# Minibinder design against L-2,4-diaminobutyric acid acetyltransferase

The target is L-2,4-diaminobutyric acid acetyltransferase from Bacillales, an enzyme of ectoine biosynthesis.

Target sequence: MAVDTGTEVVYRRPEARDGTRVWELIRDTGSLDLNSPYCYMLLGDYFNDTCMIAEHEGDIVGFISAFRSPRNPETLFVWQVAVASSHRRQGIAKAMLTGLMNQKACHGVRFIETTVSPSNMASRRLFLGYAEEKSIPSTVTVGYGAEMFPDGTTHEDEPLFVIGPFFNDI

The site lies toward the target's C-terminus. It takes in a helix bearing Leu128 and Glu132, strands bearing Phe111, Ser138 to Thr141 and Val162, and loops around Arg110, Pro137 and Pro165.

Starting binder, 66 residues: MTPEEAVKKALELYAELYKEKYGEDFKVEGYNIPRSHMYALARFMDNIKYRPLDEAIELFKKEFEK

Predicted structure:
């Protein structure tokens, strides 16, 4: 009677109570800037309609955070994209980005902006692949140089990737 | 006009204005579009939905020159 159908990844908005588990996901990547757990609680509370969680068997296995630029609401800035090492190369990052862009809160977006450090090839492939698949132009411009970060740190440059213009009328 | 045609038109117009103002060919890849021009492009995309094309072009040109 029972059929082995496997367990699918579920995509949903974060809530404040997800903050610690999202923090642990980001920490465990080892490559992303780790904010306080409080930051991820606030994202789940105040920005949840422009963020997305991937969940598998009750575990948080992916997270994407973004917000509409307050100065330029036609721009969606994507802050962090993380996928658990155990779940990589399964299309989860792409599914989160696609799902995010289909949210009502992203209606009328004309540009996606994100910073991608030179060593982060996975994020580069994600965003450039998204642009290429949809025939959306993309450029790279000055973002935040390493010299802007605190003395005594070895932070990479954060060049700004700009994807657009495009229509996202939902 | 389709969304893809509108994007192509916007970039063609931008490239023409860029060449006129700076004397150089605009390269989509490898060039930085100033943020003010990005916002002008977004506004042009919105304007062509609700205005005659000639009017949208004129508004864009004014923003480009700022």
């Amino acid at each position: 009677m029972a059929v082995d159908t496997g367990t699918e990844v579920v995509y949903r908005r974060p809530e404040a109570r997800d903050g610690t588990r999202v923090w642990e996901l980001i920490r465990d990547t080892g490559s992303l800037d780790l904010n306080s757990p409080y930051c991820y609680m606030l994202l789940g509370d105040y920005f949840n309609d422009t963020c997305m969680i991937a969940e598998h068997e009750g575990d948080i296995v992916g997270f994407i955070s973004a917000f509409r630029s307050p100065r330029n609401p036609e721009t969606l800035f994507v802050w962090q994209v993380a996928v658990a090492s155990s779940h990589r190369r399964q299309g989860i990052a792409k599914a989160m980005l696609t799902g995010l862009m289909n949210q009502k809160a992203c209606h009328g977006v004309r540009f996606i902006e994100t910073t991608v450090s030179p060593s982060n090839m996975a994020s580069r492939r994600l965003f450039l692949g998204y642009a290429e698949e949809k025939s959306i132009p993309s450029t790279v411009t000055v973002g935040y140089g390493a010299e802007m970060f605190p003395d005594g740190t070895t932070h990479e440059d954060e060049p700004l990737f700009v994807i657009g213009p495009f229509f996202n009328d939902i | 006009m389709t969304p893809e045609e509108a994007v192509k038109k916007a970039l063609e117009l931008y490239a023409e204005l860029y060449k006129e103002k700076y004397g150089e060919d605009f390269k989509v890849e490898g060039y930085n579009i100033p943020r003010s021009h990005m916002y002008a492009l977004a506004r042009f995309m919105d304007n062509i939905k609700y205005r005659p094309l000639d009017e949208a072009i004129e508004l864009f040109k004014k923003e480009f020159e700022k």

All structures and outcomes here come from a model's predictions, and none is measured. The starting binder has no reliable placement on the target and is the initial running best.

## 1. Valine 7 to isoleucine

Taken alone, valine 7 to isoleucine is predicted to bind the target less tightly than the running best. The change enlarges a branched hydrophobic side chain in the binder's first helix. Neither version docks convincingly, so contacts cannot explain the drop. Val7 stays.

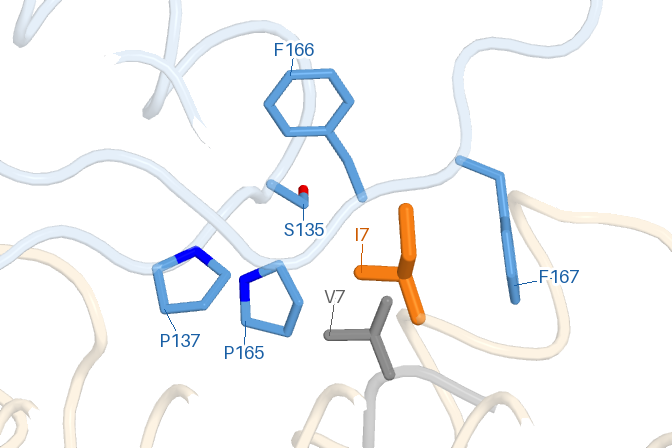
Valine 7 to isoleucine near target Pro137 and Phe166, with the old side chain gray, the new one orange and target residues blue. Only one of the repeated predictions is pictured each time, with dashes for its possible hydrogen bonds; only those that persist from model to model count as bonds in the text.

## 2. Methionine 38 to phenylalanine, methionine 45 to lysine

Carrying methionine 38 to phenylalanine and methionine 45 to lysine, the binder is expected to bind worse than the running best. Its second helix gains a ring and a positive charge, but placement remains uncertain and the effects cannot be separated. Both methionines stay.

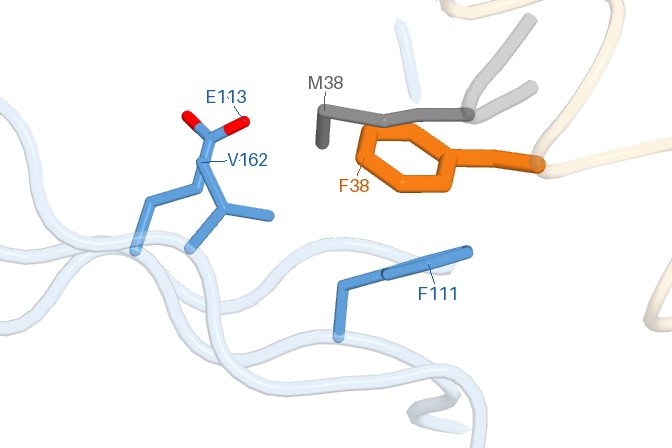
Methionine 38 to phenylalanine near target Phe111, Glu113 and Val162.

## 3. Valine 7 to glutamine

Of the running best and the valine 7 to glutamine variant, the better predicted binder is the variant. The binder now settles on the target, with Gln7 against target Phe166. Glutamine's longer side chain may reach a ring that valine and isoleucine cannot. This becomes the running best.

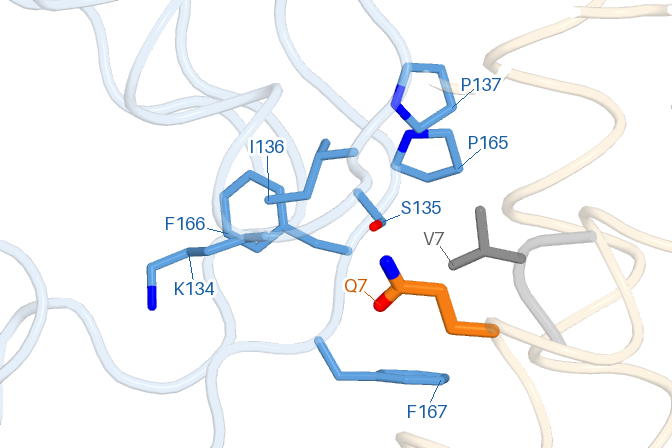
Valine 7 to glutamine near target Pro137, Phe166 and Phe167.

## 4. Methionine 38 to phenylalanine

With methionine 38 to phenylalanine alone, the binder falls far below the running best in predicted binding. Binder Met38 rests against target Ser138, Thr139 and Val162, whereas the variant has no dependable placement. A rigid ring probably fits poorly where a flexible chain can adapt. Met38 stays.

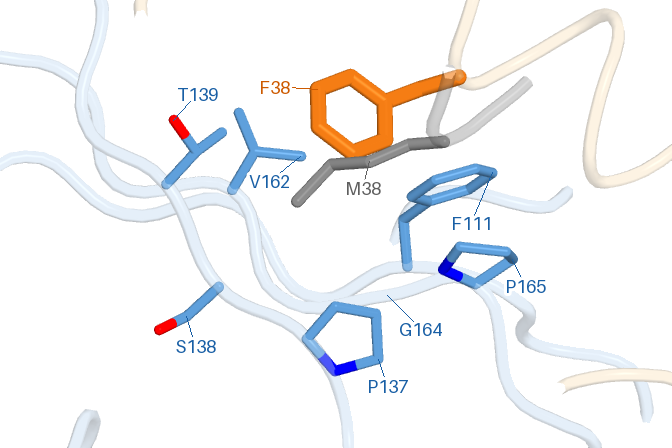
Methionine 38 to phenylalanine near target Ser138, Thr139 and Val162.

## 5. Proline 3 to glutamate

Built from the running best, the proline 3 to glutamate variant is the stronger predicted binder. Both side chains touch target Phe167, and binder Met38 now also meets target Ile163. Glu3 sits near the like charge of target Asp169, so the gain may instead reflect a small repositioning. Glu3 is carried forward.

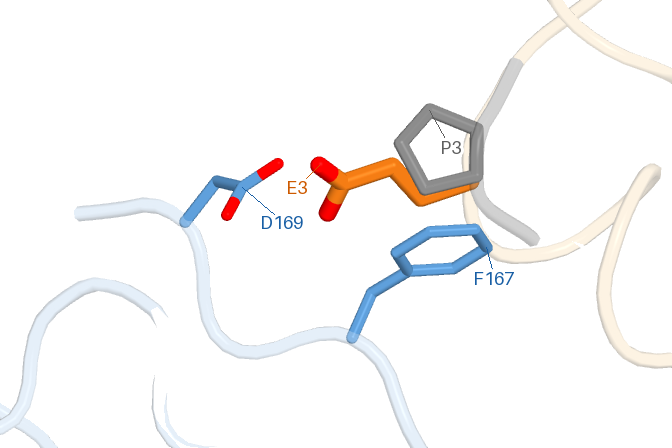
Proline 3 to glutamate beside target Phe167 and Asp169.

## 6. Asparagine 32 to aspartate

On its own, asparagine 32 to aspartate is predicted to bind less tightly than the running best. In the binder's loop, Asn32 only grazes target Ser138, while Asp32 hydrogen-bonds to target Thr139. However, binder Tyr31 leaves target Leu128, and binder Met38 trades target Ile163 and Gly164 for Pro137. The lost packing seems to outweigh the new bond. Asn32 stays.

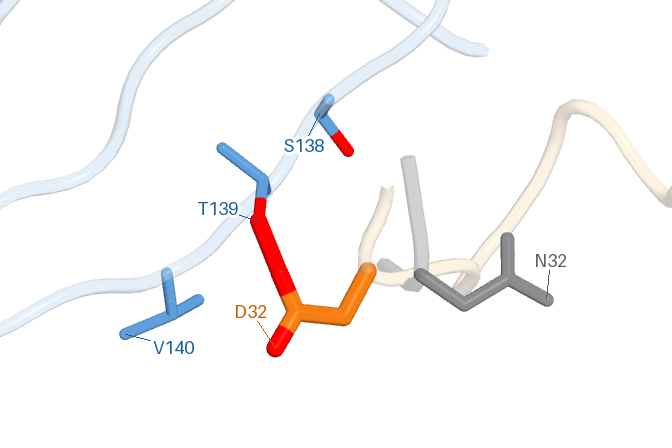
Asparagine 32 to aspartate beside target Ser138, Thr139 and Val140.

## 7. Glutamate 3 to tyrosine, glutamine 7 to methionine

Carrying glutamate 3 to tyrosine and glutamine 7 to methionine, the binder is computed to bind far worse than the running best. The original residues lie against target Phe167 and Phe166, respectively. Greasier replacements might seem suited to those rings, yet the binder no longer docks reliably. Either change could be responsible, and neither is kept.

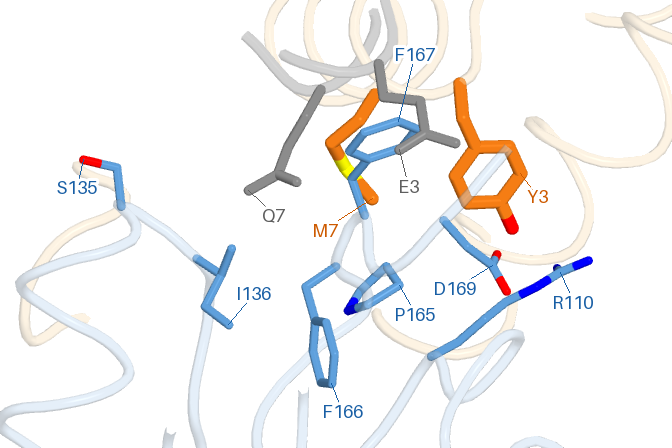
Glutamate 3 to tyrosine and glutamine 7 to methionine near target Phe166, Phe167 and Asp169.

## 8. Alanine 42 to glycine, methionine 45 to alanine

Between the running best and the variant with alanine 42 to glycine and methionine 45 to alanine, predictions favor the running best by far. Binder Ala42 touches target Phe111 and Pro165, and its backbone hydrogen-bonds to target Arg110. Binder Met45 covers target Pro165 to Phe167. The variant's placement is uncertain, perhaps because trimming removes hydrophobic surface or glycine loosens the helix. Both changes are dropped.

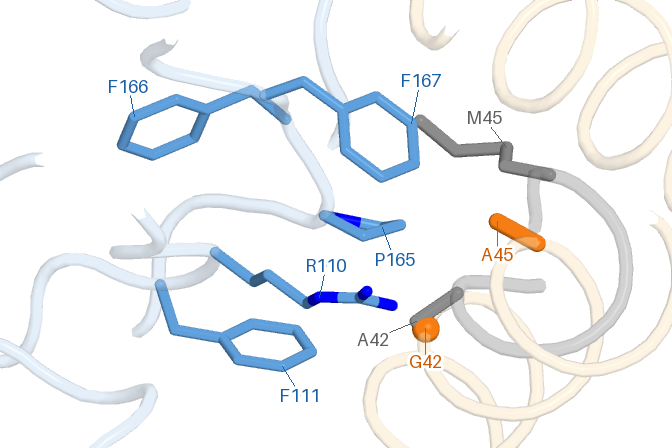
Alanine 42 to glycine and methionine 45 to alanine near target Arg110, Phe111 and Pro165.

## 9. Glycine 30 to asparagine

With glycine 30 to asparagine, the binder outperforms the running best in predicted binding. Neither loop residue touches the target consistently, so the effect is probably indirect, through loop shape. Binder Leu11 gains target Ser135, binder Val28 gains target Pro137, and binder Tyr31 hydrogen-bonds to target Glu132. Binder Met38 and Ala42 lose target Gly164 and Phe111, respectively. Asn30 is carried forward.

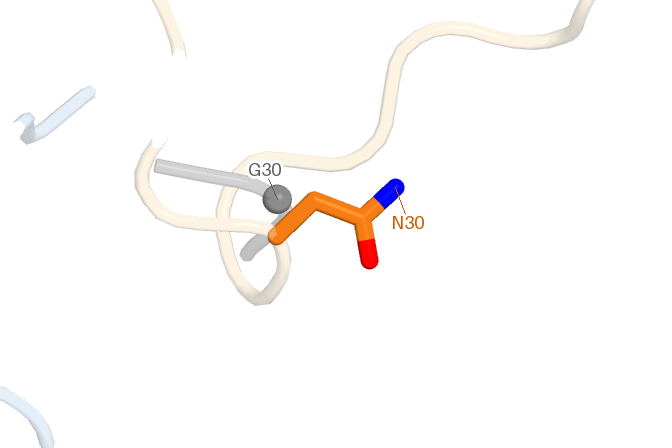
Glycine 30 to asparagine, with no target residue close enough to draw.

## 10. Leucine 41 to isoleucine

Made from the running best, the leucine 41 to isoleucine variant is predicted to be about equally strong. Both isomers rest on target Pro165, which appears to accept either shape. Binder Met38 picks up target Gly164 and Pro165, while binder Leu11 loses target Ser135. Leu41 stays.

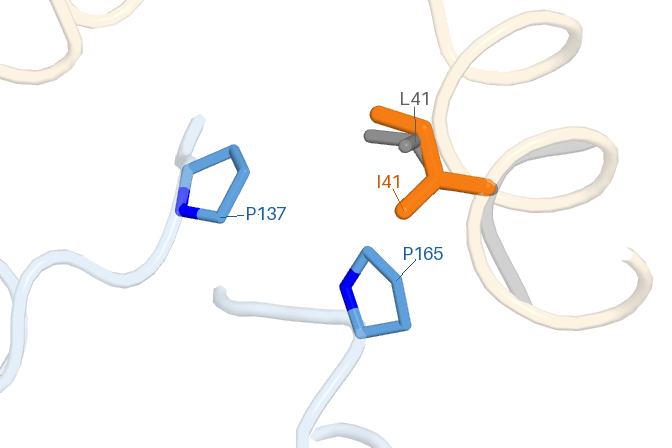
Leucine 41 to isoleucine beside target Pro137 and Pro165.

## 11. Aspartate 46 to asparagine

Taken alone, aspartate 46 to asparagine is expected to bind far less tightly than the running best. Asp46, in the binder's second helix, forms a salt bridge with target Arg110. Asparagine is similar in size but neutral, and the variant finds no settled placement, suggesting that the charge anchors the helix. Asp46 stays.

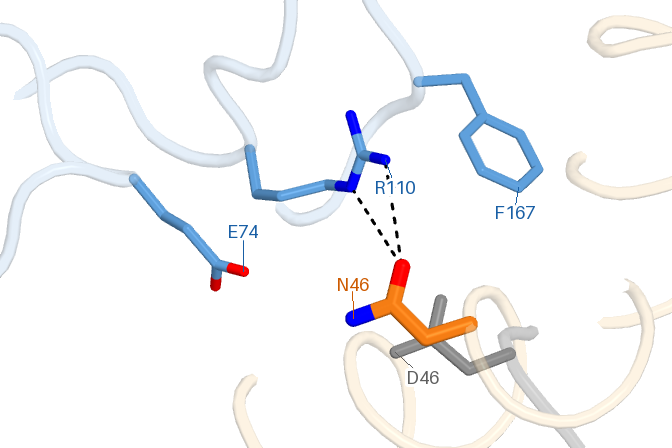
Aspartate 46 to asparagine near target Glu74, Arg110 and Phe167.

## 12. Tyrosine 39 to aspartate, leucine 41 to threonine

Carrying tyrosine 39 to aspartate and leucine 41 to threonine, the binder is predicted to bind much worse than the running best. Binder Tyr39 lies against target Phe111, which Asp39 hardly reaches, while Thr41 still meets target Pro165. Despite some gains elsewhere, binder Val28 leaves target Ile136 and Pro137. Reduced hydrophobic packing is a plausible cause, though neither change is isolated. Both are dropped.

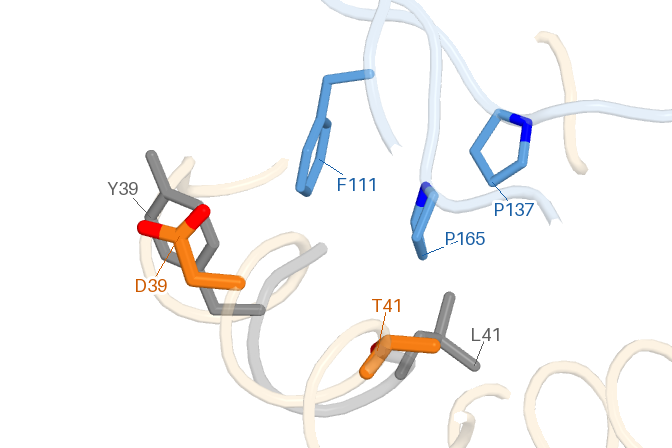
Tyrosine 39 to aspartate and leucine 41 to threonine near target Phe111, Pro137 and Pro165.

## 13. Methionine 38 to leucine, leucine 41 to isoleucine

Of the running best and the variant with methionine 38 to leucine and leucine 41 to isoleucine, the better predicted binder is the variant. Binder Leu38 keeps target Ser138, Thr139 and Val162, exchanging Phe111 and Ile163 for Pro137. Binder Ile41 remains on target Pro165. The backbone of binder Tyr31 gains hydrogen bonds to target Thr139 and Val140, much as a strand pairs with a sheet.

Ile41 alone makes little difference in step 10, so Leu38 probably drives the gain, possibly with its help. Both are carried forward.

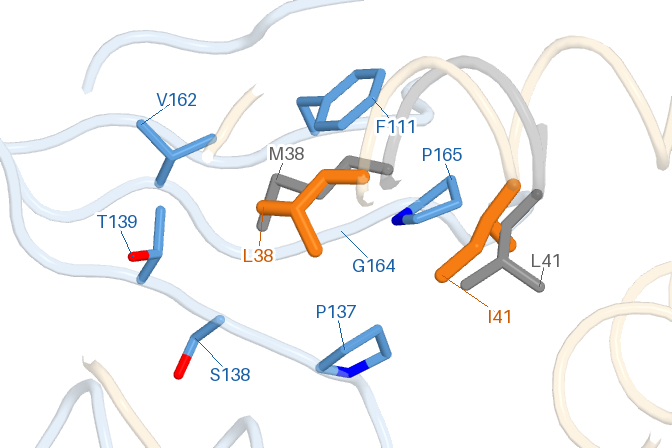
Methionine 38 to leucine and leucine 41 to isoleucine near target Pro137, Thr139, Val162 and Pro165.

## 14. Glutamine 7 to asparagine

With glutamine 7 to asparagine, the binder falls well short of the running best in predicted binding. Binder Gln7 reaches target Phe166, but Asn7, one methylene shorter, makes no lasting contact. Binder Met45 gains target Phe166 and Phe167, evidently without compensating. Reach seems to matter, since the amide alone is insufficient. Gln7 stays.

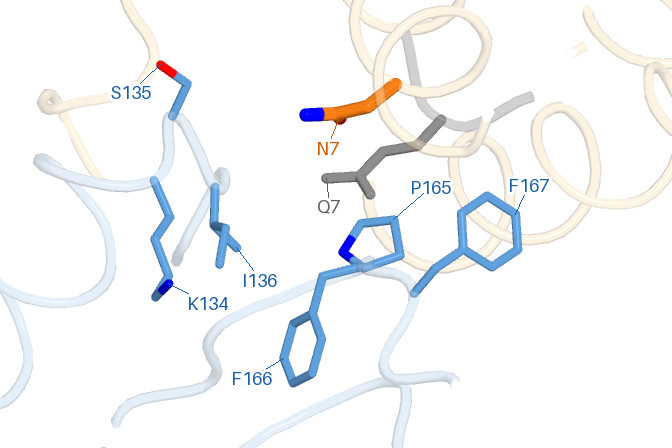
Glutamine 7 to asparagine near target Ile136, Phe166 and Phe167.

## 15. Glutamate 29 to leucine

Derived from the running best, the glutamate 29 to leucine variant is by far the weaker predicted binder. Leucine keeps this loop position's contact with target Glu132 and removes a like-charge pairing. However, binder Val28 loses target Pro137 and binder Arg35 loses target Thr139. The loop may shift, but the contacts do not fully explain so large a drop. Glu29 stays.

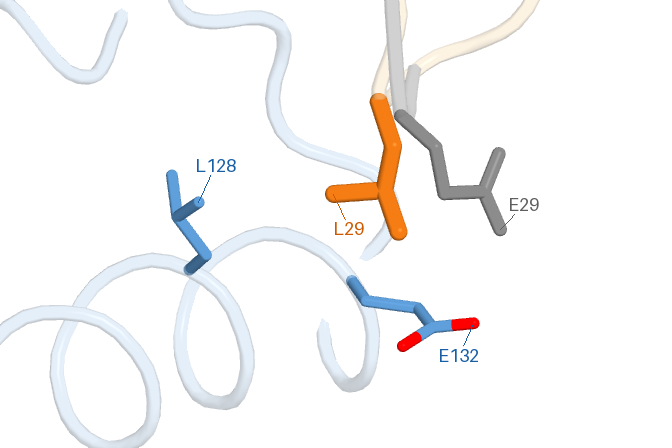
Glutamate 29 to leucine beside target Leu128 and Glu132.

## 16. Glutamate 3 to serine, leucine 38 to tyrosine

Together, glutamate 3 to serine and leucine 38 to tyrosine are predicted to make binding far less tight than in the running best. Binder Glu3 touches target Phe167, and binder Leu38 nestles against target Pro137 to Thr139 and Val162. The variant cannot be placed reliably. This echoes step 4 and suggests that a ring at 38 is too bulky, although Ser3 may contribute. Neither is kept.

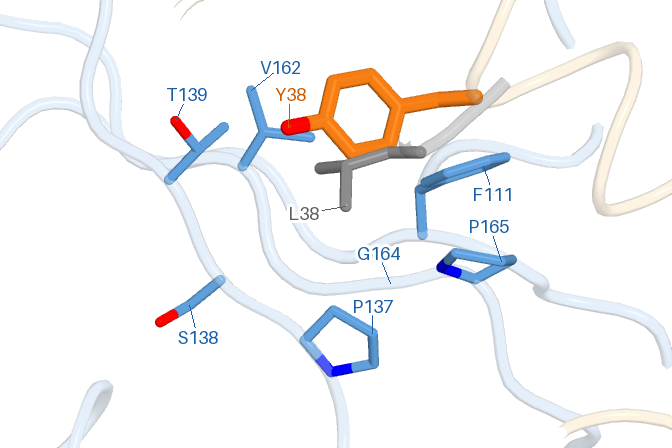
Leucine 38 to tyrosine near target Pro137, Thr139 and Val162.

## 17. Tyrosine 31 to leucine, tyrosine 50 to lysine

Carrying tyrosine 31 to leucine and tyrosine 50 to lysine, the binder is expected to bind better than the running best. Binder Leu31 preserves the packing against target Leu128 and Val140 and the backbone bonds to Thr139 and Val140, and adds Ser138. Binder Arg35 loses target Thr139. Position 50, in the binder's second helix, makes no sustained contact either way. Leucine may fit more snugly, but the changes are not tested separately. Both are kept.

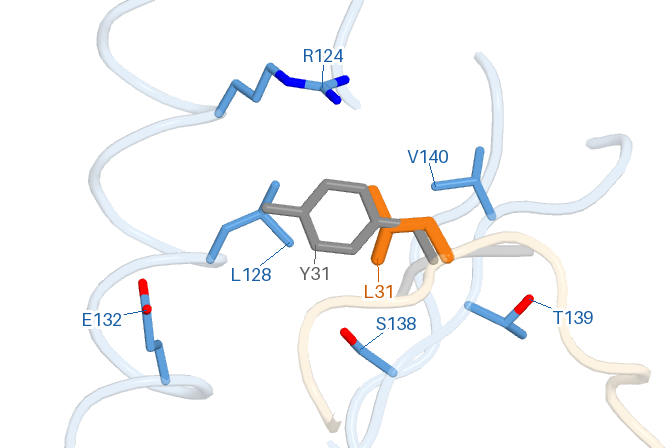
Tyrosine 31 to leucine near target Leu128, Ser138, Thr139 and Val140.

## The overall best design

The step 17 variant is the overall best, with a confidently modelled interface and far better predicted binding than the start. It carries Glu3, Gln7, Asn30, Leu31, Leu38, Ile41 and Lys50.

Final sequence: MTEEEAQKKALELYAELYKEKYGEDFKVENLNIPRSHLYAIARFMDNIKKRPLDEAIELFKKEFEK

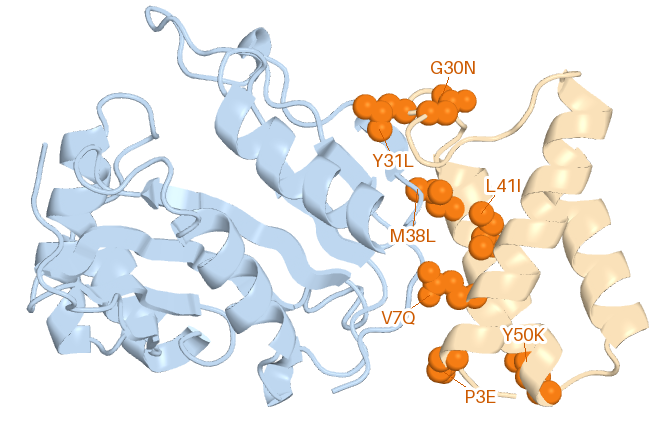
The final complex, with the target pale blue, the binder pale orange and side chains that differ from the start as orange spheres.

## What this target wants from a binder

The predictions favor a helix that combines nonpolar packing with charge pairing. Binder position 38 suits a medium aliphatic side chain such as leucine, against target Pro137 to Thr139 and Val162. Binder Tyr39 and Ala42 cover target Phe111, while Met45 and either leucine or isoleucine at 41 cover target Pro165. Binder position 46 favors a negative charge opposite target Arg110. Binder Arg35 also pairs with target Glu113, though no step tests it.

In the binder's first helix, the predictions favor glutamine at 7 against target Phe166 and glutamate at 3 beside target Phe167. In its loop, they favor asparagine at 30 and a hydrophobic residue at 31, whose backbone bonds to target Thr139 and Val140.

They disfavor rings at binder position 38, shorter side chains at 7, a neutral amide at 46, and the paired changes that shrink 39 and 41 or 42 and 45. Adding a hydrogen bond with Asp32 or removing a like-charge pairing with Leu29 also weakens predicted binding, and in both cases neighboring packing is lost.